# Substitutions in a nanobody against a plasmid stabilization protein

The target is a plasmid stabilization system protein from Desulfovibrionaceae, or possibly one domain of it. Its site combines an N-terminal strand with neighbouring helices.

Target sequence: MLIKWAESAHRDIAAILRYFIEIQEKDVGQHLVKRLFATVDILAEFPNSGRPGQVKGTRELVIPDQSYVLVYKVTDHVEIARVLHSRQRWP

Starting nanobody: QVQLVETGGGLVQTGGSLRLSCKASGRNLDLYSIGWFRQAPGKERDFVAKIIWIVDYTTYADSVKGRFTISRDNASNMVYLLMNNLKPEDTAVYYCAAGDWRVTSVYSPEYYDYWGQGTQVTVSS

Structure prediction before any mutation:
């Protein structure tokens, strides 16, 4: 199944990388984002792995051993809508 | 808006190694997945490996896993494909390609917008 990243999810990834650079933890940020990409690739085969999301029509997948949640939709493809820290407000 | 030039192809014996290079030039490489494809005579252009530039995230075709390594050098805008334990079935023209990383889990040439001219790799028995 095709994976598409919404512009908002792209900005979320960029913000995560920028944050870790700012706190001088660049390698931590890179490892986190690599795990996000690997987790998203799993959704191509198992798109319903996440729980039903708080926003109607979305699903949410918790990133293992991290405080991040992927918010996504499943149609004829998987669209990654947001990449949120678990302490961020959503919606 | 991305230009790609491959080098490093050649003739090598079975079991040998070769490293291909792709010079990427253009704006905002962070927006791209850079990949290698190959086309044997009479065959389709097949996915080999890709790297998402912004995070150095790599993916491989099953047929090359454990033998090939894709890497990048951010300072020089180079992408490399190190090919070890080469086999005659690896004989092909190898192409460097770039596509928008925001469309992932795709391995078909149609999702890549920019292409190099190709470099020949020939693996002799």
């Amino acid at each position: 199944m095709l994976i598409k990243w919404a512009e908002s999810a792209h900005r979320d990834i960029a913000a995560i990388l920028r944050y870790f650079i700012e706190i001088q933890e660049k390698d931590v940020g890179q490892h986190l984002v690599k795990r996000l990409f690997a987790t998203v690739d799993i959704l191509a085969e198992f798109p319903n792995s996440g729980r039903p999301g708080q926003v109607k029509g979305t699903r949410e997948l918790v990133i293992p051993d991290q405080s991040y949640v992927l918010v996504y939709k499943v149609t004829d493809h998987v669209e990654i809508a947001r990449v949120l820290h678990s302490r961020q407000r959503w919606p | 808006q991305v230009q790609l030039v491959e080098t490093g192809g050649g003739l090598v014996q079975t079991g040998g190694s070769l490293r291909l290079s792709c010079k990427a030039s253009g704006r905002n490489l962070d927006l791209y997945s850079i990949g290698w494809f190959r086309q044997a005579p009479g065959k389709e252009r097949d996915f080999v490996a890709k790297i998402i530039w912004i995070v150095d995230y790599t993916t491989y075709a099953d047929s090359v896993k454990g033998r090939f390594t894709i890497s990048r050098d951010n300072a020089s805008n180079m992408v490399y494909l190190l090919m070890n334990n080469l086999k005659p079935e690896d004989t092909a023209v190898y192409y460097c390609a770039a596509g928008d990383w925001r469309v992932t889990s795709v391995y078909s040439p149609e999702y890549y917008d920019y292409w190099g001219q190709g470099t020949q790799v020939t693996v002799s028995s």

Numbering runs sequentially along each chain and follows no antibody scheme. All structures and outcomes here are computed rather than measured.

The binder's CDR2 loop lies against the target's helical surface around F37, while CDR3 forms backbone hydrogen bonds with target strand residues I3 and W5. Each variant is built on, and compared with, the best design so far, called the template.

## Y57F

Binder Y57 rests against target K34, F37, A38 and D41 and hydrogen-bonds to D41. With Y57F, the nanobody is predicted to be a poorer binder than the template. The ring keeps its other contacts but loses D41, which suggests that the hydroxyl's hydrogen bond matters.

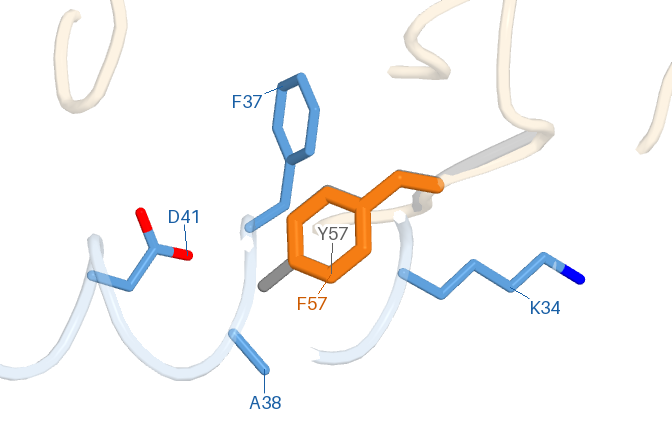
Y57F, with the old side chain in gray, the new one in orange, and target K34, F37, A38 and D41 in blue. The close-ups each come from a single predicted structure, whose polar contacts are dashed; the discussion ignores those that don't recur across predictions.

## T104R + S105Y

In CDR3, T104 makes a backbone hydrogen bond with target I3, and S105 lies against the same residue. It would seem that this pair leaves predicted affinity lower. The variant has no reliable placement on the target. Two large side chains may crowd the strand pairing, though their effects cannot be separated.

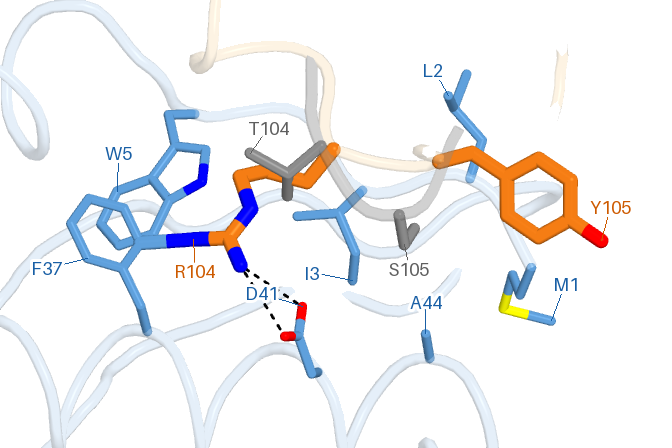
T104R + S105Y near target L2, I3, W5, F37 and D41.

## D56F

D56, in CDR2, only grazes target K34. D56F probably impairs binding, according to the prediction. The phenylalanine brushes target Q30 and K34, so it may add exposed hydrophobic surface with little packing in return.

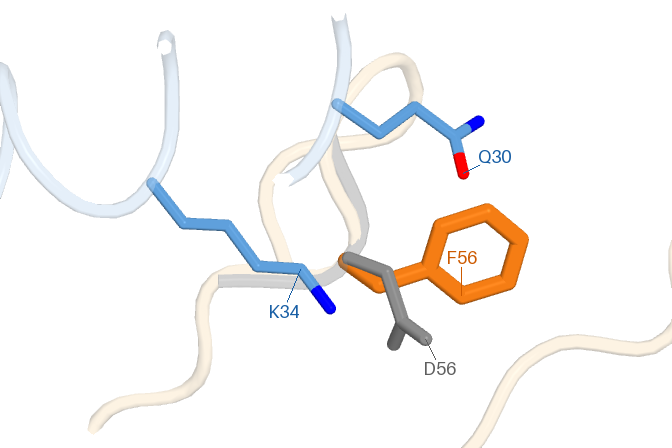
D56F beside target Q30 and K34.

## R102F

R102, in CDR3, pairs its backbone with target W5 and lies against W5 and H10. R102F is expected to give a far poorer binder than the template. No dependable bound arrangement emerges. Phenylalanine can make the same backbone bond in principle, so the loss may reflect arginine's reach, flexibility or charge.

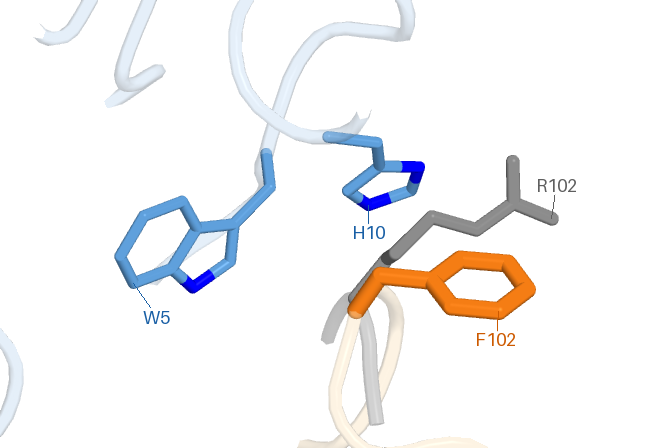
R102F beside target W5 and H10.

## I52F + Y57R

Both CDR2 residues touch target F37, and Y57 also meets K34, A38 and D41. The pair would seem to leave computed affinity much lower. The complex becomes uncertain. Crowding at position 52 and loss of the ring at 57 are both plausible causes.

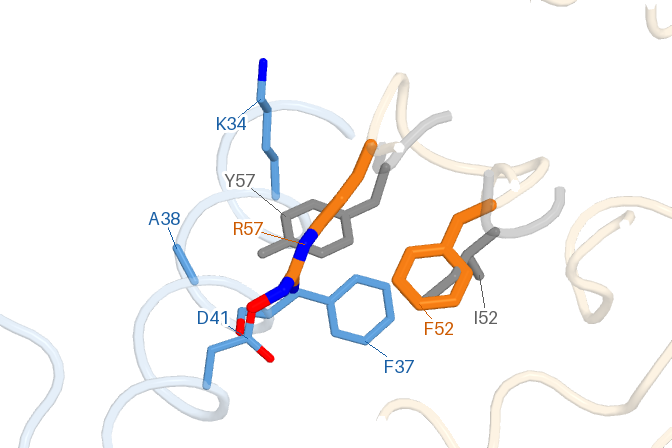
I52F + Y57R with target K34, F37, A38 and D41.

## V55D

V55, in CDR2, sits on a hydrophobic patch formed by target L17, V33 and F37. V55D is predicted to impair binding severely. Its contacts cannot be assigned with confidence, but burying a carboxylate among nonpolar side chains is probably costly.

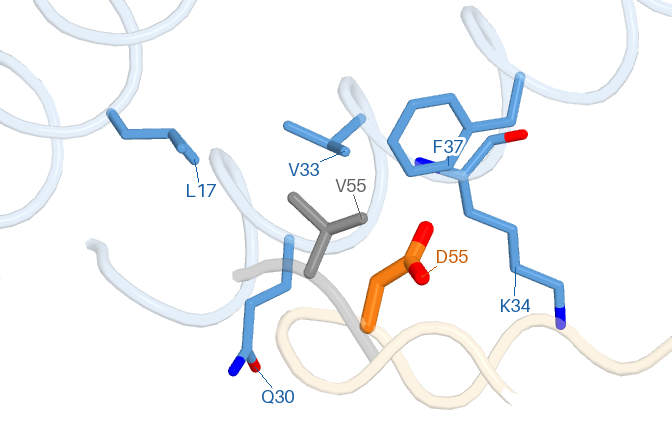
V55D at target L17, V33 and F37.

## S105P

Binder S105 contacts target I3 beside the paired backbones. S105P likely makes a poorer binder than the template, as modelled. The variant finds no convincing position. Proline restricts the backbone and removes an amide hydrogen, either of which could disturb this part of CDR3.

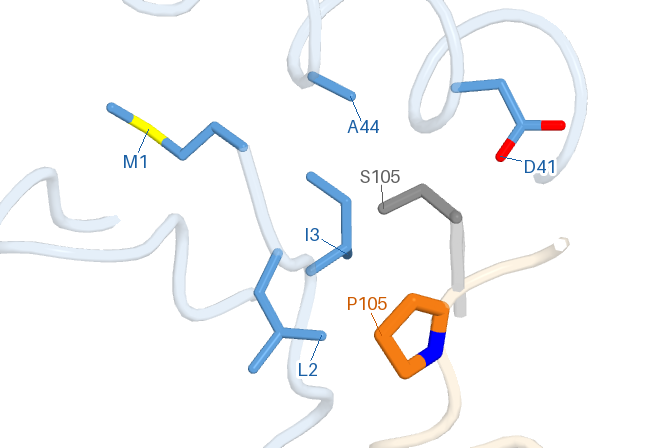
S105P laid onto the template's pose, near target M1, L2 and I3.

## W101I

W101, in CDR3, touches target W5, H10 and F37, bridging strand and helices. It appears that W101I leaves predicted affinity far lower. No trustworthy complex results. Isoleucine is hydrophobic too, but probably lacks the breadth to span these target rings as an indole does.

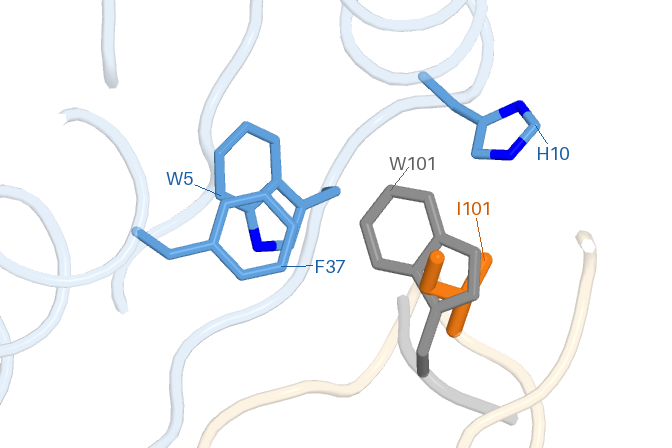
W101I among target W5, H10 and F37.

## V55I

V55I adds one carbon to the binder side chain that meets target L17, V33 and F37. It is expected to impair binding greatly. The binding mode is unresolved. Since the side chain stays nonpolar, the result suggests a snug space where size matters as well as chemistry.

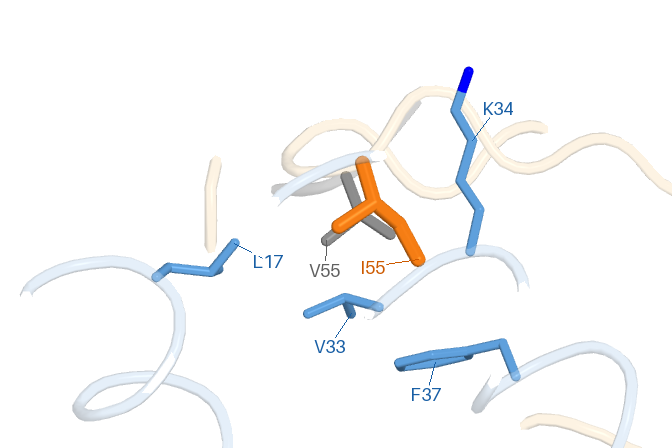
V55I at target L17, V33, K34 and F37.

## T104S

T104S removes a methyl group from the binder residue whose backbone bonds to target I3. The variant is predicted to be a better binder than the template, which until now is the starting design. The backbone bond persists, and binder V103 gains contact with target K4. The smaller side chain may let CDR3 settle more closely along the strand. T104S is carried forward.

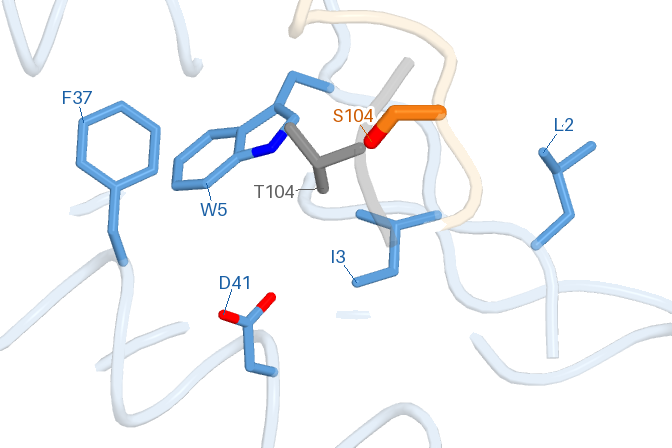
T104S with target L2, I3, W5, F37 and D41.

## W101F + V103L

In the new template, W101 touches target W5, H10, I13 and F37, while V103 touches L2 and K4. These substitutions would seem to leave modelled affinity much lower. Neither new side chain can be placed reliably. As with W101I, shrinking the tryptophan may leave a gap, although V103L could also contribute.

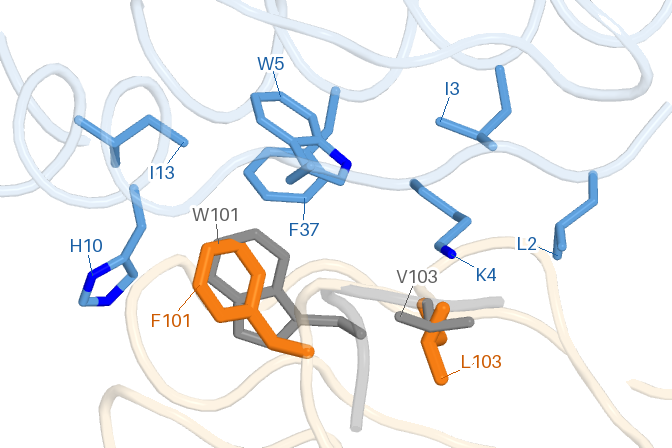
W101F + V103L with target L2, K4, W5, H10, I13 and F37.

## T59M

T59, in CDR2, scarcely reaches target D41. T59M probably makes no difference to predicted binding. Methionine and binder V106 now both lie against D41, and binder K50 forms a salt bridge with it. These added contacts bring no evident gain, and the template keeps T59.

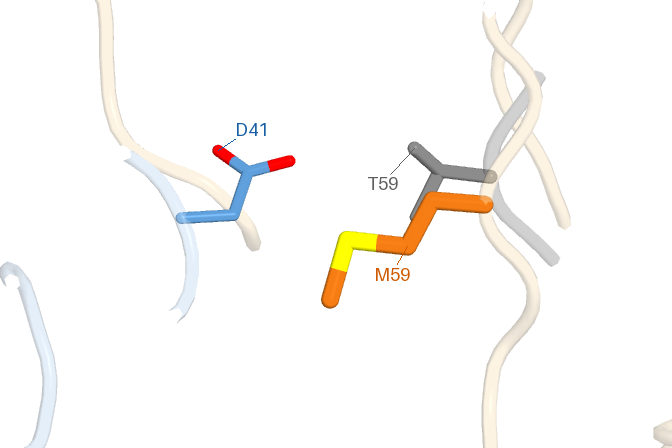
T59M beside target D41.

## S104V

Binder S104 holds the backbone hydrogen bond to target I3. S104V is computed to give a far poorer binder than the template. Valine makes no consistent contact with the target. With serine preferred to both threonine and valine, branching seems unwelcome here, and losing the hydroxyl may add to the cost.

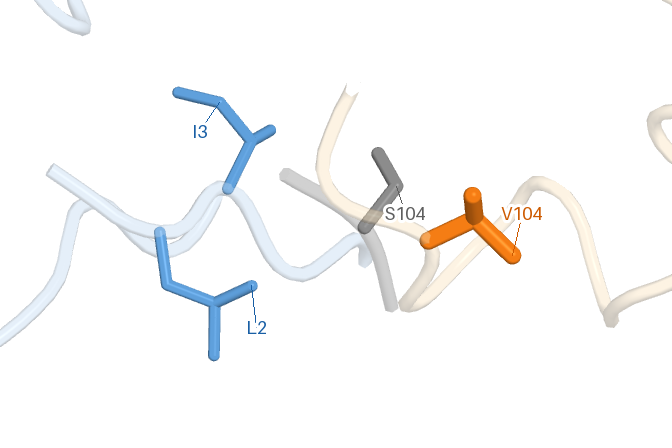
S104V beside target L2 and I3.

## R102Y

Binder R102 lies along target W5 and H10, with a backbone bond to W5. It would seem that R102Y leaves expected affinity far lower. The bound geometry is uncertain. Tyrosine fares like phenylalanine, suggesting that a rigid ring, even with a polar tip, cannot replace the flexible, charged arginine.

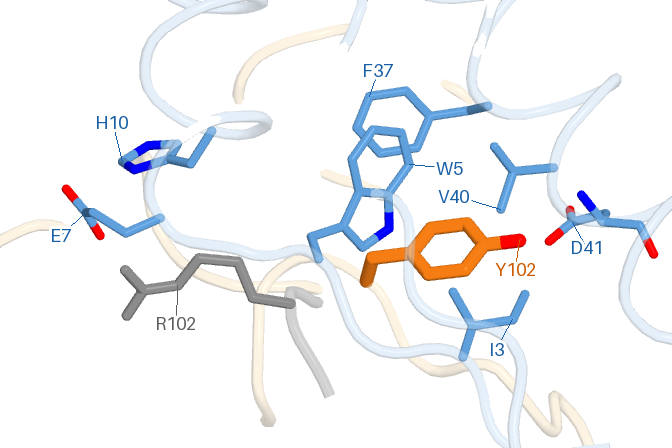
R102Y laid onto the template's pose, near target W5, E7, H10 and F37.

## Y57S

Binder Y57 covers target K34, F37 and A38 and hydrogen-bonds to D41. Y57S is predicted to impair binding severely. No well-defined complex forms. Serine is probably too short to supply either the packing or the bond, which would explain a larger loss than with Y57F.

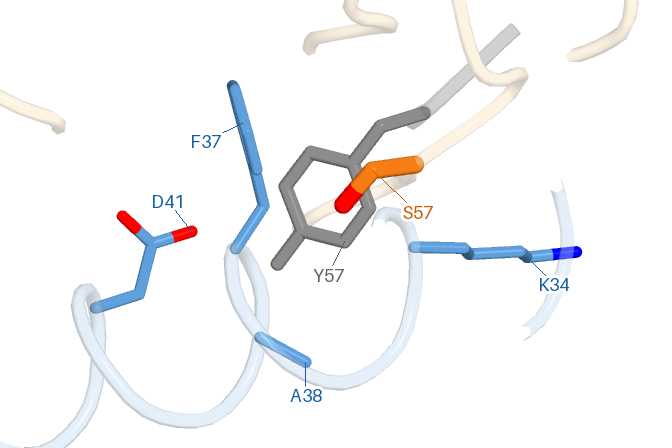
Y57S facing target K34, F37, A38 and D41.

## V55T + Y57D

Binder V55 now touches target L17, V33, K34 and F37, while Y57 extends along the helix to D41. Together, the substitutions are expected to make a far poorer binder than the template. The new contacts are uncertain. Threonine brings polarity to a hydrophobic patch and aspartate may repel D41, but neither effect is isolated.

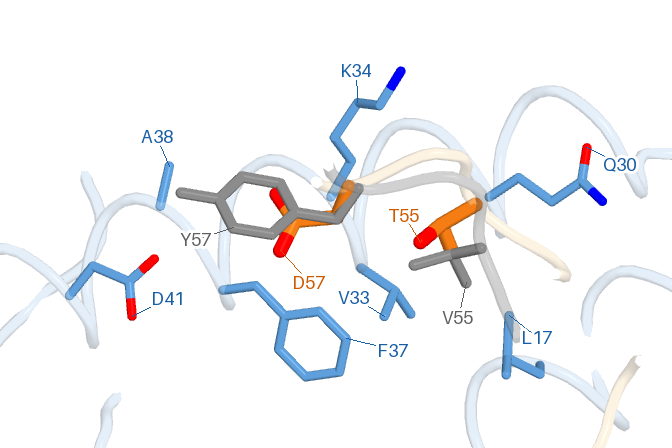
V55T + Y57D with target L17, V33, K34, F37 and D41.

## V106P + S108N

In the template's CDR3, V106 only skims target D41, and S108 has no lasting target contact. The pair would seem to leave predicted affinity higher. P106 lightly touches target M1, and N108 still has no steady partner, so contacts do not explain the gain. A better-organized loop is one possibility, though neither substitution can take the credit alone. Both enter the template.

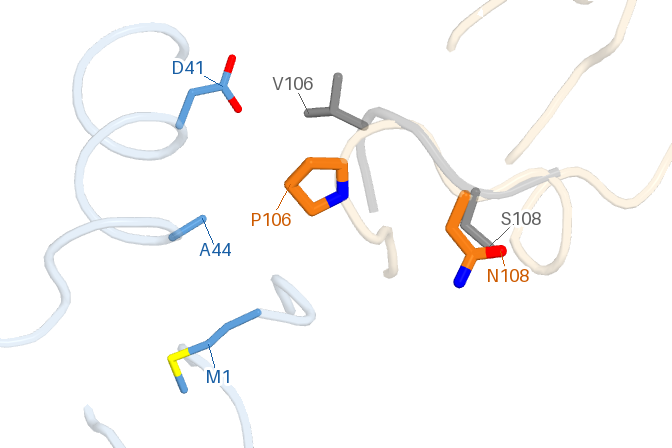
V106P + S108N with target M1, D41 and A44.

## D56G

Binder D56 lies between V55 and Y57 and makes marginal contact with target K34. D56G probably improves binding, as computed. Glycine touches K34 just as lightly, so the gain is likely indirect. Its backbone freedom may help the CDR2 turn seat the neighbouring side chains, which the bulky phenylalanine would not do. D56G is retained.

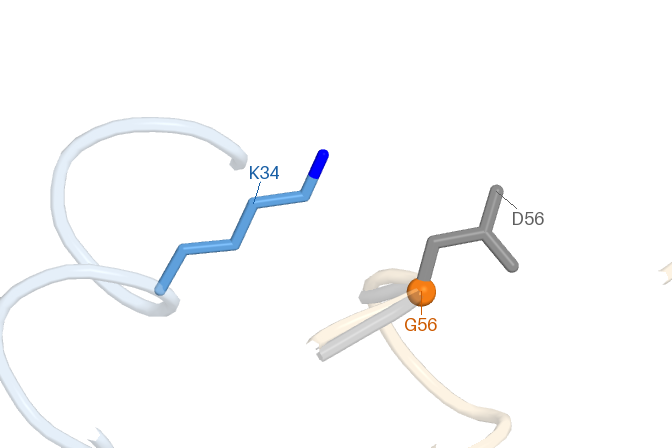
D56G beside target K34.

## D56G + T104S + V106P + S108N

The best design overall carries these four substitutions. It is predicted to bind far better than the starting nanobody, and its interface is modelled with confidence.

Final nanobody: QVQLVETGGGLVQTGGSLRLSCKASGRNLDLYSIGWFRQAPGKERDFVAKIIWIVGYTTYADSVKGRFTISRDNASNMVYLLMNNLKPEDTAVYYCAAGDWRVSSPYNPEYYDYWGQGTQVTVSS

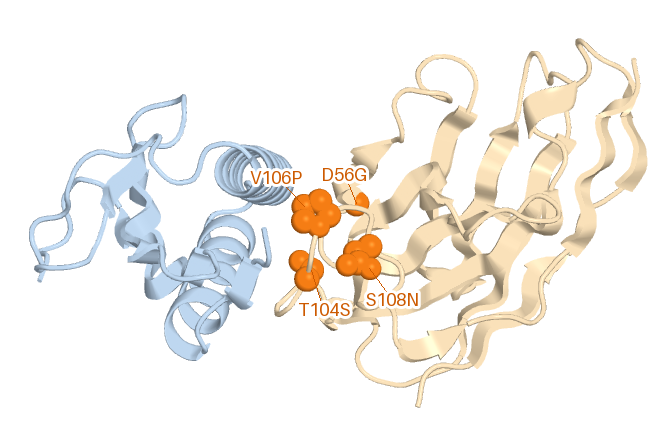
The final complex, with the target in pale blue, the binder in pale orange, and side chains that differ from the start as orange spheres.

## What this target wants from a binder

On the helices, the predictions favor close hydrophobic packing around target F37, supplied by binder I52, I54, V55, Y57 and W101. Position 55 suits a compact, nonpolar valine. Position 57 suits tyrosine, whose ring covers the helix while its hydroxyl reaches target D41. Position 101 suits tryptophan, broad enough to span target W5, H10, I13 and F37.

Along the strand, they favor backbone pairing of binder R102 with target W5 and of binder S104 with target I3. Arginine is preferred to the rings tried at 102, and small, unbranched serine does best at 104. Binder V103 adds packing against target K4, as do binder S105 and Y111 against target L2.

The changes to avoid are charge or extra bulk at 55, phenylalanine at 56, loss of the hydroxyl or ring at 57, a smaller residue at 101, aromatic rings at 102, valine at 104 and proline at 105. The predicted gains come from keeping the main packing residues and adjusting the loops around them, with glycine at 56, serine at 104, and proline at 106 together with asparagine at 108.